Nanobody changes at a helix and loop surface of an OST-HTH/LOTUS protein

The surface this nanobody covered consisted of the end of a helix, the proline-containing loop after it, and a stretch near the C-terminus. It belonged to an OST-HTH/LOTUS domain-containing protein from Acetobacterium. All structures and outcomes here were computed rather than measured, with binding judged by how a structure prediction model rated each variant's interface.

Target: MIRNITSEKNGSSQKDIQLKKELIQSFQLIVSENADPSGWANLGLVGSQIAQKHPTFKSKNYGYAKLRSLLEALNLFDIEVRKTANSKNPEALIRNKPQLKVKNAGL

Starting nanobody: QVQLQESGGGLVQAGGSLRLSCAASGNISSIYTMGWYRQAPGKEREFVAGIKGDRTAYADSVKGRFTISRDNAKNTVYLQMNSLKPEDTAVYYCAARPRYYTDYYWGQGTQVTVSS

The two are predicted to dock like this:
């Protein structure tokens, strides 16, 4: 499934203005593999892994000055800035959004 | 296709202890992360404890009282819950994520009720 980023769509070449499904899946996997057991990963580390695995990818080619803004626009991730245990500085953290709604409430 | 079966829930007095178990079965050849989440009525499901390899993490509200452990040979995760409080009352869900998956498999949940 191709996830559309809503800027700059005109229909003449959908592949030219959309992230490929495989790239989106790679971002999600990078988050999962770098996450601690709670599911949260350091956004800086995720960004470095994305750059390493996808050296031709640039968020500005999709209309976003920063990778974080692109990731927020995908609506597949939660991003928080918080002070973590043993960290002296606030860190940006990212996780994959939970897909499941409250399952037992909806039995 | 992974199935998760929780057990060990029940009713306990405040200050008491319970031990939850979650056994994973099915296509489990690469289970990577396992953990526990909980959901109280009217609240969102929240992280409680998780284990990934030899690393563990805990929600702040349970640190020092709950201990997660794992028997890799059985693909079973345990949650030892000590010094239970009424605010620990919730349905507790086991979660498992195989390597190269982005989502969790979930159990059906087990009720823990802590009376004051």
């Amino acid at each position: 499934m191709i996830r559309n980023i809503t800027s700059e769509k005109n229909g003449s070449s959908q592949k030219d203005i959309q992230l490929k499904k495989e790239l989106i899946q790679s971002f999600q996997l990078i988050v999962s593999e770098n996450a601690d057991p709670s599911g949260w990963a350091n956004l800086g580390l995720v960004g470095s892994q994305i750059a390493q695995k996808h050296p031709t990818f640039k968020s500005k080619n999709y209309g976003y000055a920063k990778l974080r803004s692109l990731l927020e626009a995908l609506n597949l991730f939660d991003i928080e800035v918080r002070k973590t245990a043993n960290s002296k500085n606030p860190e940006a953290l990212i996780r994959n959004k939970p897909q499941l709604k409250v399952k037992n409430a909806g039995l | 296709q992974v199935q998760l079966q929780e057990s060990g829930g029940g009713l306990v007095q405040a200050g008491g202890s319970l031990r939850l178990s979650c056994a994973a079965s099915g296509n489990i050849s690469s289970i990577y992360t396992m953990g526990w989440y909980r959901q109280a009525p009217g609240k969102e499901r929240e992280f409680v404890a998780g284990i990934k390899g030899d690393r563990t993490a805990y929600a702040d509200s349970v640190k020092g009282r709950f201990t997660i452990s794992r028997d890799n040979a059985k693909n079973t995760v345990y949650l030892q819950m000590n010094s239970l409080k009424p605010e620990d009352t919730a349905v507790y869900y086991c979660a498992a994520r195989p390597r190269y998956y982005t989502d969790y498999y979930w159990g059906q949940g087990t009720q823990v009720t802590v009376s004051s």

Numbering runs sequentially along each chain, without an antibody scheme. At the start, the binder's framework residue Phe47 and CDR2 residues Lys52, Arg55 and Ala57 gathered around target Pro37. CDR3 met the helix, with Arg97 engaging target Ser32 and Glu33, the Tyr100 backbone hydrogen bonding to that glutamate, and Thr102 resting on target Gln28 and Leu29. Binder Asp103 lay against target Gln99. Each round was built on and compared with the baseline, meaning the best design up to that point.

Round 1. K52R in CDR2 and R99S in CDR3 scored far below the baseline. Lys52 had hydrogen bonded to the backbone of target Glu33 and Ala35 while lying against Pro37, whereas binder Arg99 had only grazed the glutamate. The variant could not be placed reliably. Arginine's broad guanidinium may have fitted poorly where lysine's compact amine met the backbone, although neither change was tested alone.

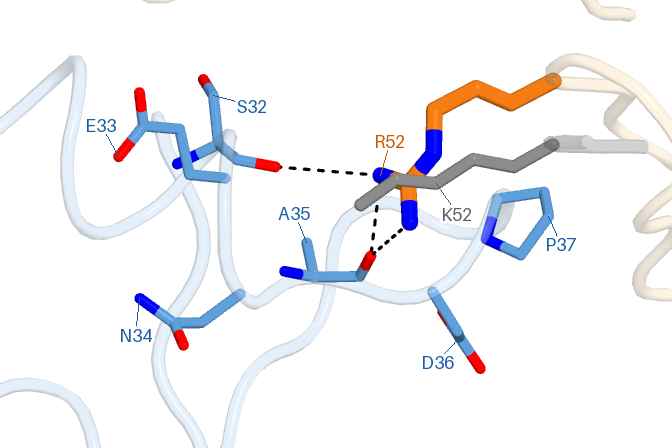
K52R beside target Glu33, Ala35 and Pro37, with the old side chain in gray, the new one in orange and target residues in blue. Each close-up shows one of several predicted models, with close polar atoms joined by dashes; the text counts only contacts that most of the models share.

Round 2. Pairing A57Q in CDR2 with Y101F in CDR3 gave a poorer predicted binder. Ala57 had sat against target Pro37, and binder Tyr101 had just brushed target Leu29 and Ser32. No dependable pose emerged, so it remained an inference that the longer, polar glutamine crowded a space suited to a methyl group.

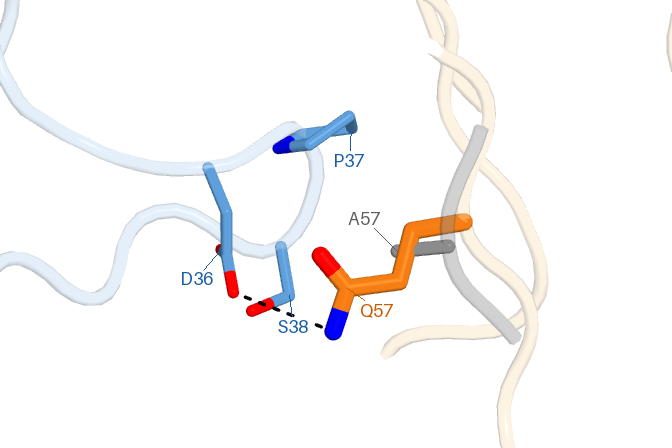
A57Q with target Asp36, Pro37 and Ser38.

Round 3. A57S and the CDR3 change R97K were predicted to be tolerated, scoring about level with the baseline, which stayed in place. Serine, scarcely larger than alanine, kept the contact with target Pro37. Like the arginine it replaced, the lysine formed a salt bridge with target Glu33 and a hydrogen bond to Ser32, so the interface chemistry was largely preserved.

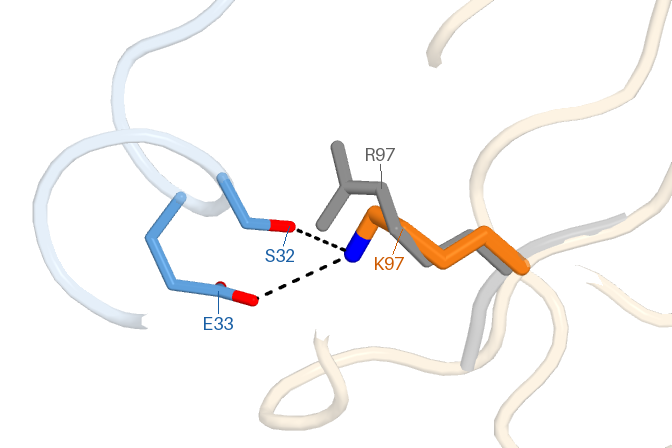
R97K next to target Ser32 and Glu33.

Round 4. With I31T in CDR1 and R97L, the design scored above the baseline, and both changes were carried forward. Binder position 31 had no consistent target contact before or after. Leu97 gave up the arginine's salt bridge and hydrogen bond and merely skimmed target Ser32. Elsewhere, binder Thr33 settled against target Pro37, and the backbone of binder Tyr101 gained a hydrogen bond to target Ser32. Leucine may have let the loops seat more closely, and an exposed salt bridge can be worth little because water competes for its charges. The credit still belonged to the pair.

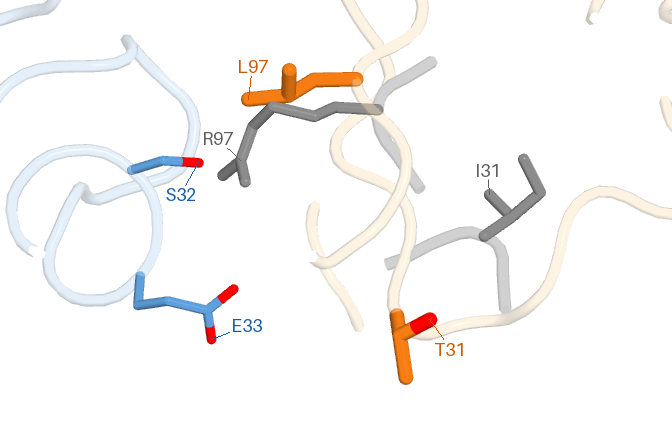
R97L and I31T, shown with target Ser32 and Glu33.

Round 5. T31S together with Y104G in CDR3 was predicted to be severely damaging. Binder residue 31 still had no steady contact, and residue 104 traded a faint touch on target Gly39 for one on Gln99. The nanobody shifted, losing the backbone hydrogen bonds from its Tyr100 and Tyr101 and the packing of its Lys52 on target Pro37, though its Arg99 backbone gained a bond to target Ser32. The tyrosine at 104 perhaps supported a CDR3 shape that flexible glycine could not.

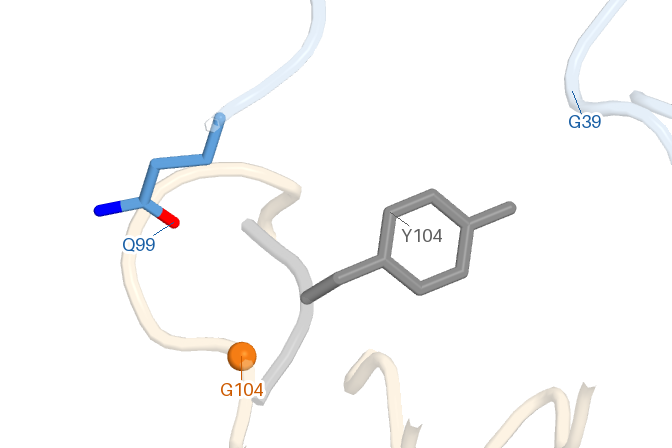
Y104G with target Gly39 and Gln99.

Round 6. The variant carrying T33D in CDR1 and A57Y was a much poorer predicted binder. Both original residues had leaned on target Pro37, and no trustworthy placement was found after their replacement. A carboxylate beside the nonpolar proline ring could have been costly, as could a bulky aromatic in alanine's place.

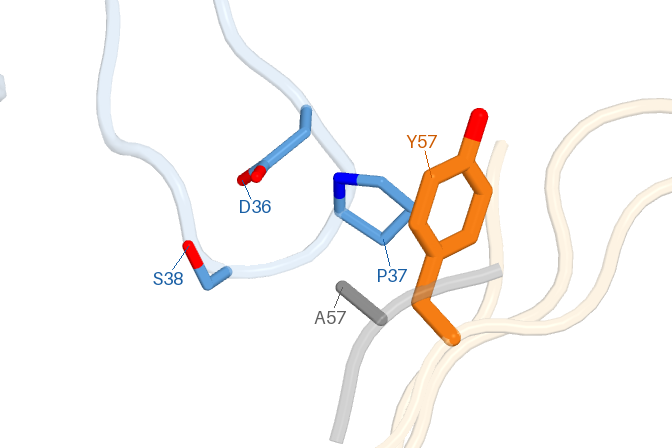
A57Y alongside target Asp36, Pro37 and Ser38.

Round 7. R55F in CDR2 plus T102S in CDR3 scored below the baseline. Phe55 lay against target Pro37 as the arginine had. Binder Ser102, lacking threonine's methyl group, kept contact with target Gln28 but lost Leu29. Reduced nonpolar packing on the helix was a plausible cause, though removing the charge at binder position 55 may also have mattered.

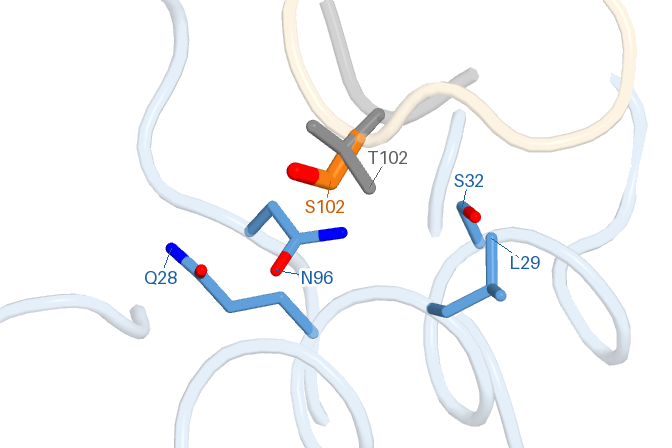
T102S with target Gln28, Leu29, Ser32 and Asn96.

Round 8. Combining L97G with Y104F was predicted to be highly damaging. Gly97 lost leucine's light touch on target Ser32, and Phe104 grazed target Gln99 and Lys101 instead of Gly39. As the pose moved, binder Tyr100 and Tyr101 lost their backbone hydrogen bonds to the helix, and binder Thr102 left target Leu29. The glycine, the missing hydroxyl or both may have loosened CDR3.

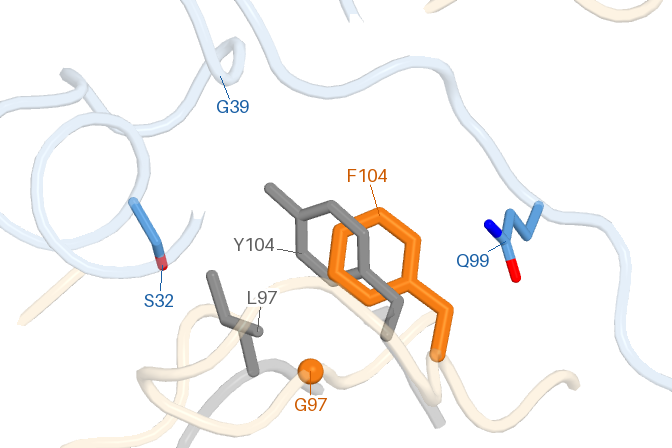
Y104F and L97G with target Ser32, Gly39 and Gln99.

Round 9. The adjacent CDR3 changes T102I and D103Y made a better predicted binder, which became the baseline. Ile102 covered target Gln28 and Leu29 as threonine had, but offered the leucine a wholly nonpolar partner. Asp103 had by then only skimmed target Lys97, whereas Tyr103 lay against target Gln99 and Lys101. The pose adjusted, and binder Tyr100 gained packing against target Glu33. Larger, less polar side chains apparently suited this area, though their separate contributions were unresolved.

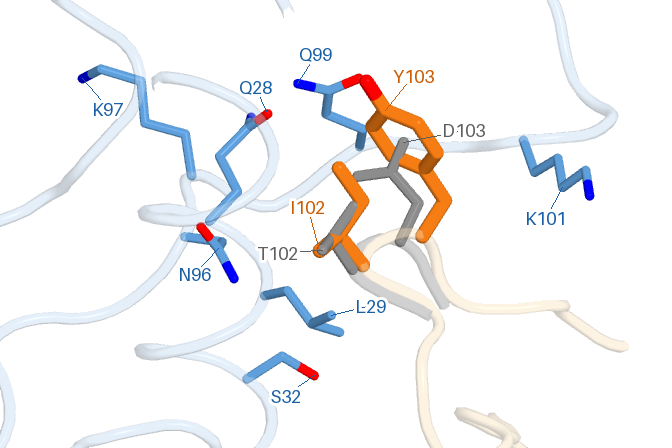
T102I and D103Y with target Gln28, Leu29, Lys97, Gln99 and Lys101.

Round 10. L97S and I102T together scored far below the new baseline. Ser97 lost leucine's slight contact with target Ser32, and binder Thr102 ended up against target Asn96 instead of Gln28 and Leu29. In this displaced pose, binder Tyr103 also left target Gln99. Both changes put small polar groups in place of hydrophobic ones, which may have undermined the seating of CDR3 on the helix.

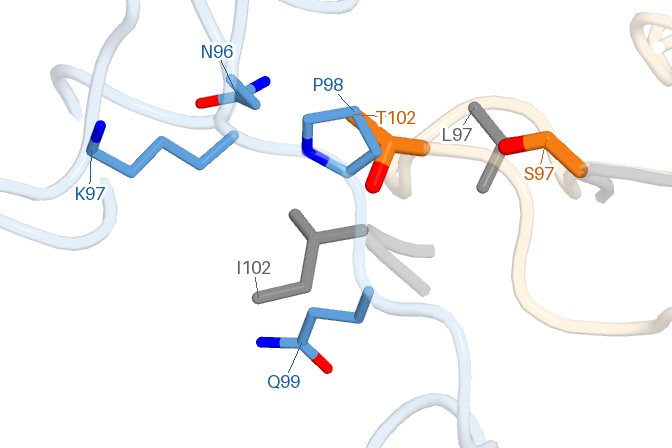
I102T and L97S near target Asn96 through Gln99, with the old binder laid onto the new pose.

Round 11. G50E in CDR2, made alongside Y101F, was predicted to be strongly damaging. Gly50 had sat just within reach of target Pro37, and binder Tyr101 had bonded to target Ser32 through its backbone. The variant had no reliable pose. Since phenylalanine offers the same backbone, a charged side chain pushed toward the proline seemed the likelier culprit.

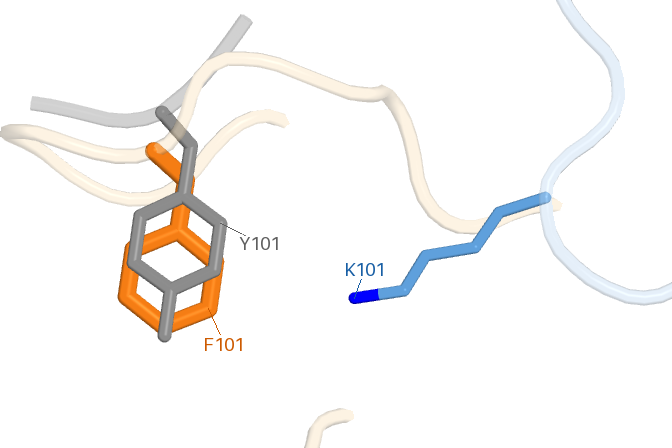
Y101F near target Lys101, with the variant laid onto the earlier design's pose.

Round 12. On its own, Y101R scored about the same as the baseline and was not carried forward. The arginine retained the backbone hydrogen bond to target Ser32. That such different side chains were interchangeable suggested this binder position contributed mainly through its main chain.

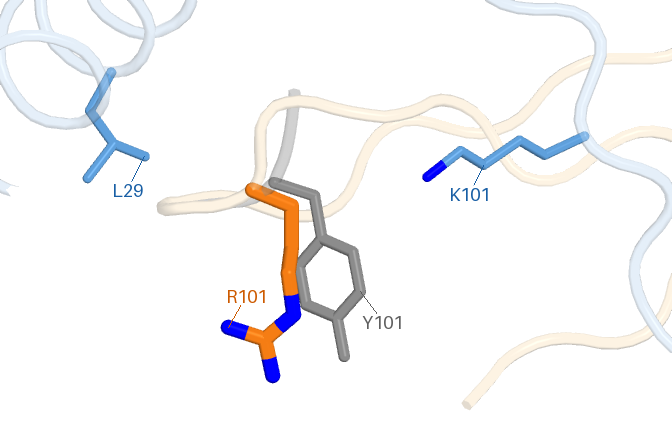
Y101R with target Leu29 and Lys101.

Round 13. G50W and Y104Q yielded a far poorer predicted binder. Gly50 had been marginally in contact with target Pro37, and binder Tyr104 with target Gly39, Gln99 and Lys101. The new complex was too uncertain to interpret. Tryptophan may have filled space the proline needed, while glutamine may have deprived CDR3 of support.

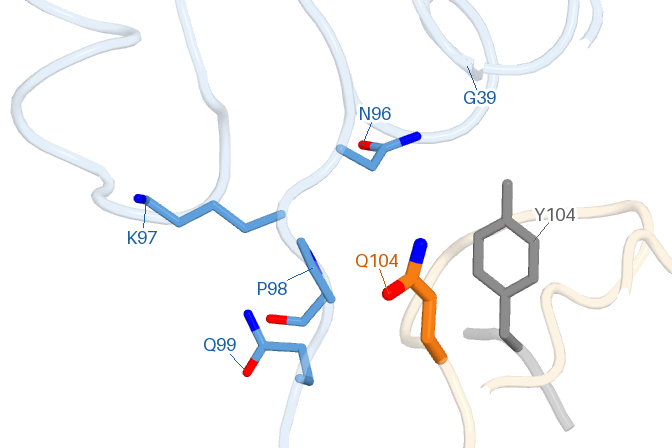
Y104Q with target Gly39 and Asn96 through Gln99.

Round 14. Within CDR3, Y100N and Y104I were predicted to be very damaging. Tyr100 had both packed against target Glu33 and bonded to it through the backbone, but Asn100 only brushed target Leu29. Ile104 replaced tyrosine's glancing contacts with packing on target Pro98. That new contact seemingly could not offset the lost hold on the helix end, or a possible change in loop shape.

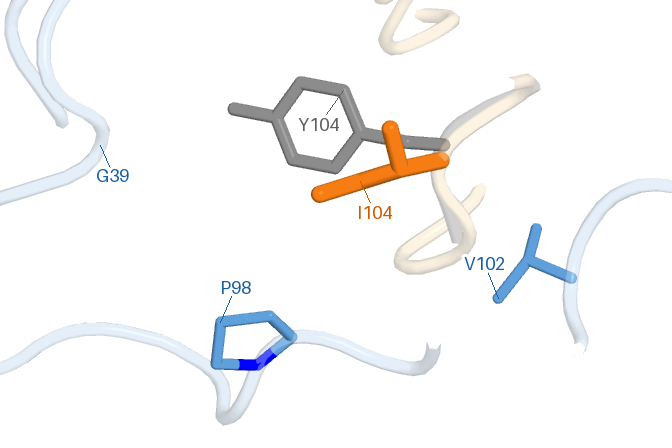
Y104I with target Gly39, Pro98 and Val102.

Round 15. A design with A57V and I102S scored below the baseline. Val57 reached target Asp36 as well as Pro37, and binder Ser102 still met target Gln28 and Leu29. The losses appeared at neighbouring binder residues: Lys52 no longer bonded to the backbone of target Ala35, Tyr100 stopped packing against target Glu33, and Tyr103 left target Gln99. Extra bulk at 57 or less at 102 could have nudged the interface enough to cause this.

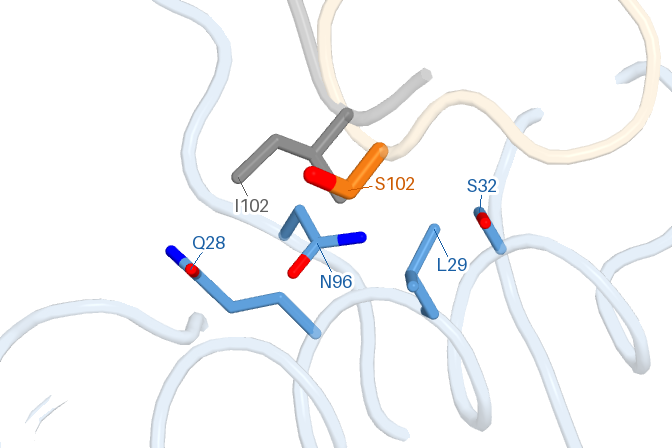
I102S beside target Gln28, Leu29, Ser32 and Asn96.

Round 16. The single CDR1 change T33I was predicted to be advantageous and joined the baseline. Threonine had rested on target Pro37, while isoleucine extended to Ala35 as well, presumably because a larger hydrocarbon side chain matched these nonpolar residues better. Farther away, binder Tyr103 gained a hydrogen bond to target Gln28 and packing on Pro98, although binder Trp106 lost a hydrogen bond to the backbone of target Gln99. Here the gain could be assigned to one change.

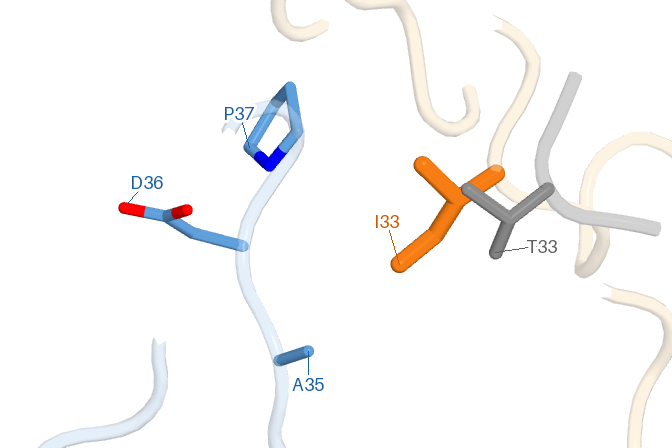
T33I with target Ala35, Asp36 and Pro37.

Round 17. I102T and Y103D, which restored the starting residues at those positions, produced a poorer predicted binder. Thr102 stayed on target Gln28 and Leu29 but lacked isoleucine's reach to Asn96. Binder Asp103 kept target Gln99 while losing Pro98 and the hydrogen bond to Gln28. This agreed with round 9 and suggested that the larger pair helped span the helix and the C-terminal stretch.

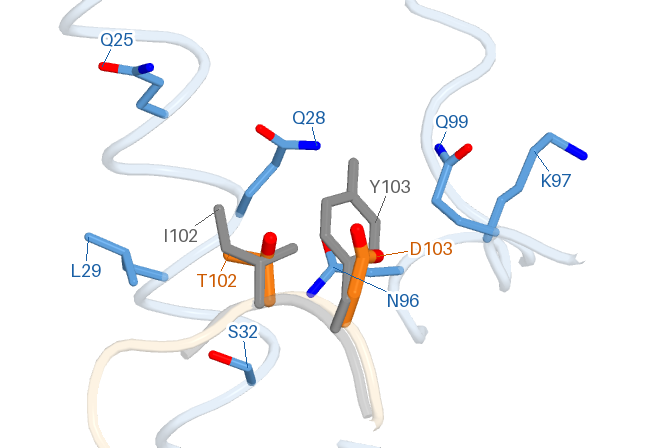
I102T and Y103D with target Gln28, Leu29, Asn96 and Gln99.

Round 18. G50A with I102V scored far below the baseline. Ala50 pressed on target Pro37, which glycine had hardly reached, and binder Val102 kept target Gln28 and Leu29 but not Asn96. The nanobody moved, separating its Phe47 from target Pro37 and its Ile33 from target Ala35. Its Tyr103 lost the bond to target Gln28, though its Trp106 regained the one to the target Gln99 backbone. Even a methyl group at 50 may have wedged the proline out of place, but the shorter valine could have contributed too.

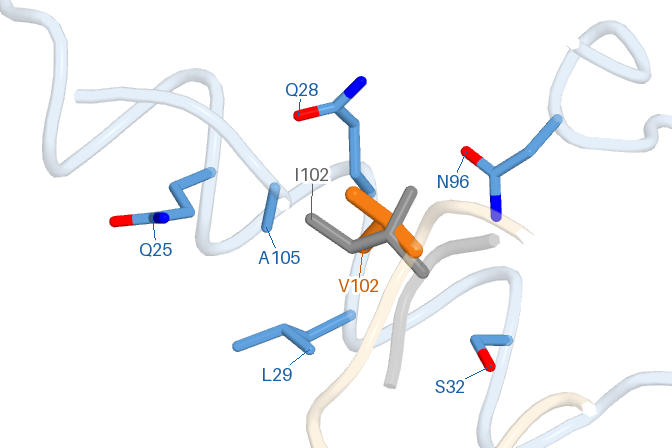
I102V near target Gln25, Gln28, Leu29 and Asn96.

Round 19. I33R combined with G50L was predicted to be severely damaging. Ile33 had covered target Ala35 and Pro37, with binder Gly50 at the proline's edge. The variant could not be positioned with any certainty. A long charged side chain and added bulk probably both conflicted with this snug, nonpolar site.

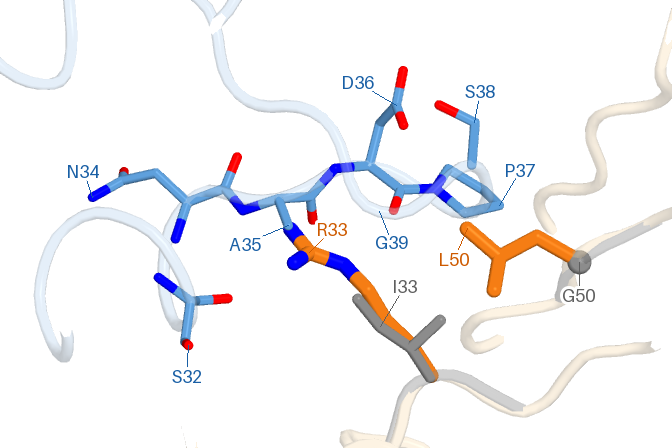
I33R and G50L near target Ala35, Asp36 and Pro37, with the variant laid onto the earlier design's pose.

The best design overall came from round 16. It carried I31T, T33I, R97L, T102I and D103Y, scored far above the starting nanobody, and had a confidently predicted interface.

Final nanobody: QVQLQESGGGLVQAGGSLRLSCAASGNISSTYIMGWYRQAPGKEREFVAGIKGDRTAYADSVKGRFTISRDNAKNTVYLQMNSLKPEDTAVYYCAALPRYYIYYYWGQGTQVTVSS

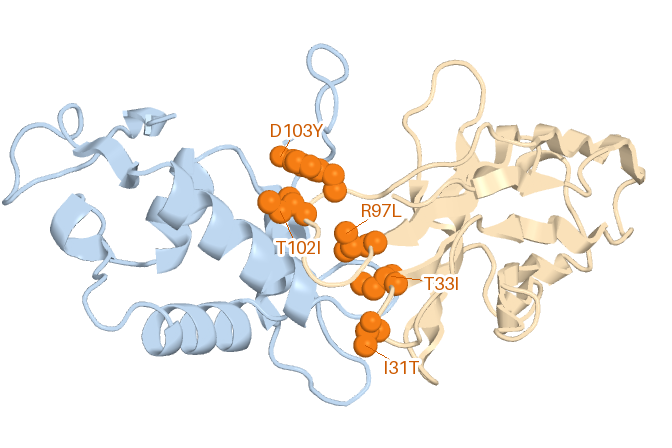
The whole final complex, with the target in pale blue, the binder in pale orange and side chains that differ from the start as orange spheres.

The predictions favored a close, largely nonpolar cradle for target Pro37, formed by binder Ile33, Phe47, Ala57 and the side chains of Lys52 and Arg55. Isoleucine at 33 was the only improvement isolated as a single change. The best design also kept glycine at 50, a small residue at 57, and lysine at 52 to hydrogen bond with the backbone of target Glu33 and Ala35.

In CDR3, the predictions favored hydrophobic Ile102 against target Gln28, Leu29 and Asn96, paired with aromatic Tyr103 bridging target Gln28, Pro98 and Gln99. The backbones of binder Tyr100 and Tyr101 held target Glu33 and Ser32, and binder Arg99 supplied a salt bridge to the glutamate. Binder position 101 accepted arginine, and position 97 did well with leucine, needing no charge.

The binder changes to avoid, according to these predictions, were a charge at 33, any tested side chain at 50, bulk at 57, glycine or serine at 97, smaller residues at 102, and replacement of Lys52, Tyr100 or Tyr104, even though Tyr104 scarcely met the target. Each of those cautions came from paired changes, so the most persuasive were the ones that recurred with different partners, especially keeping Gly50 and Tyr104.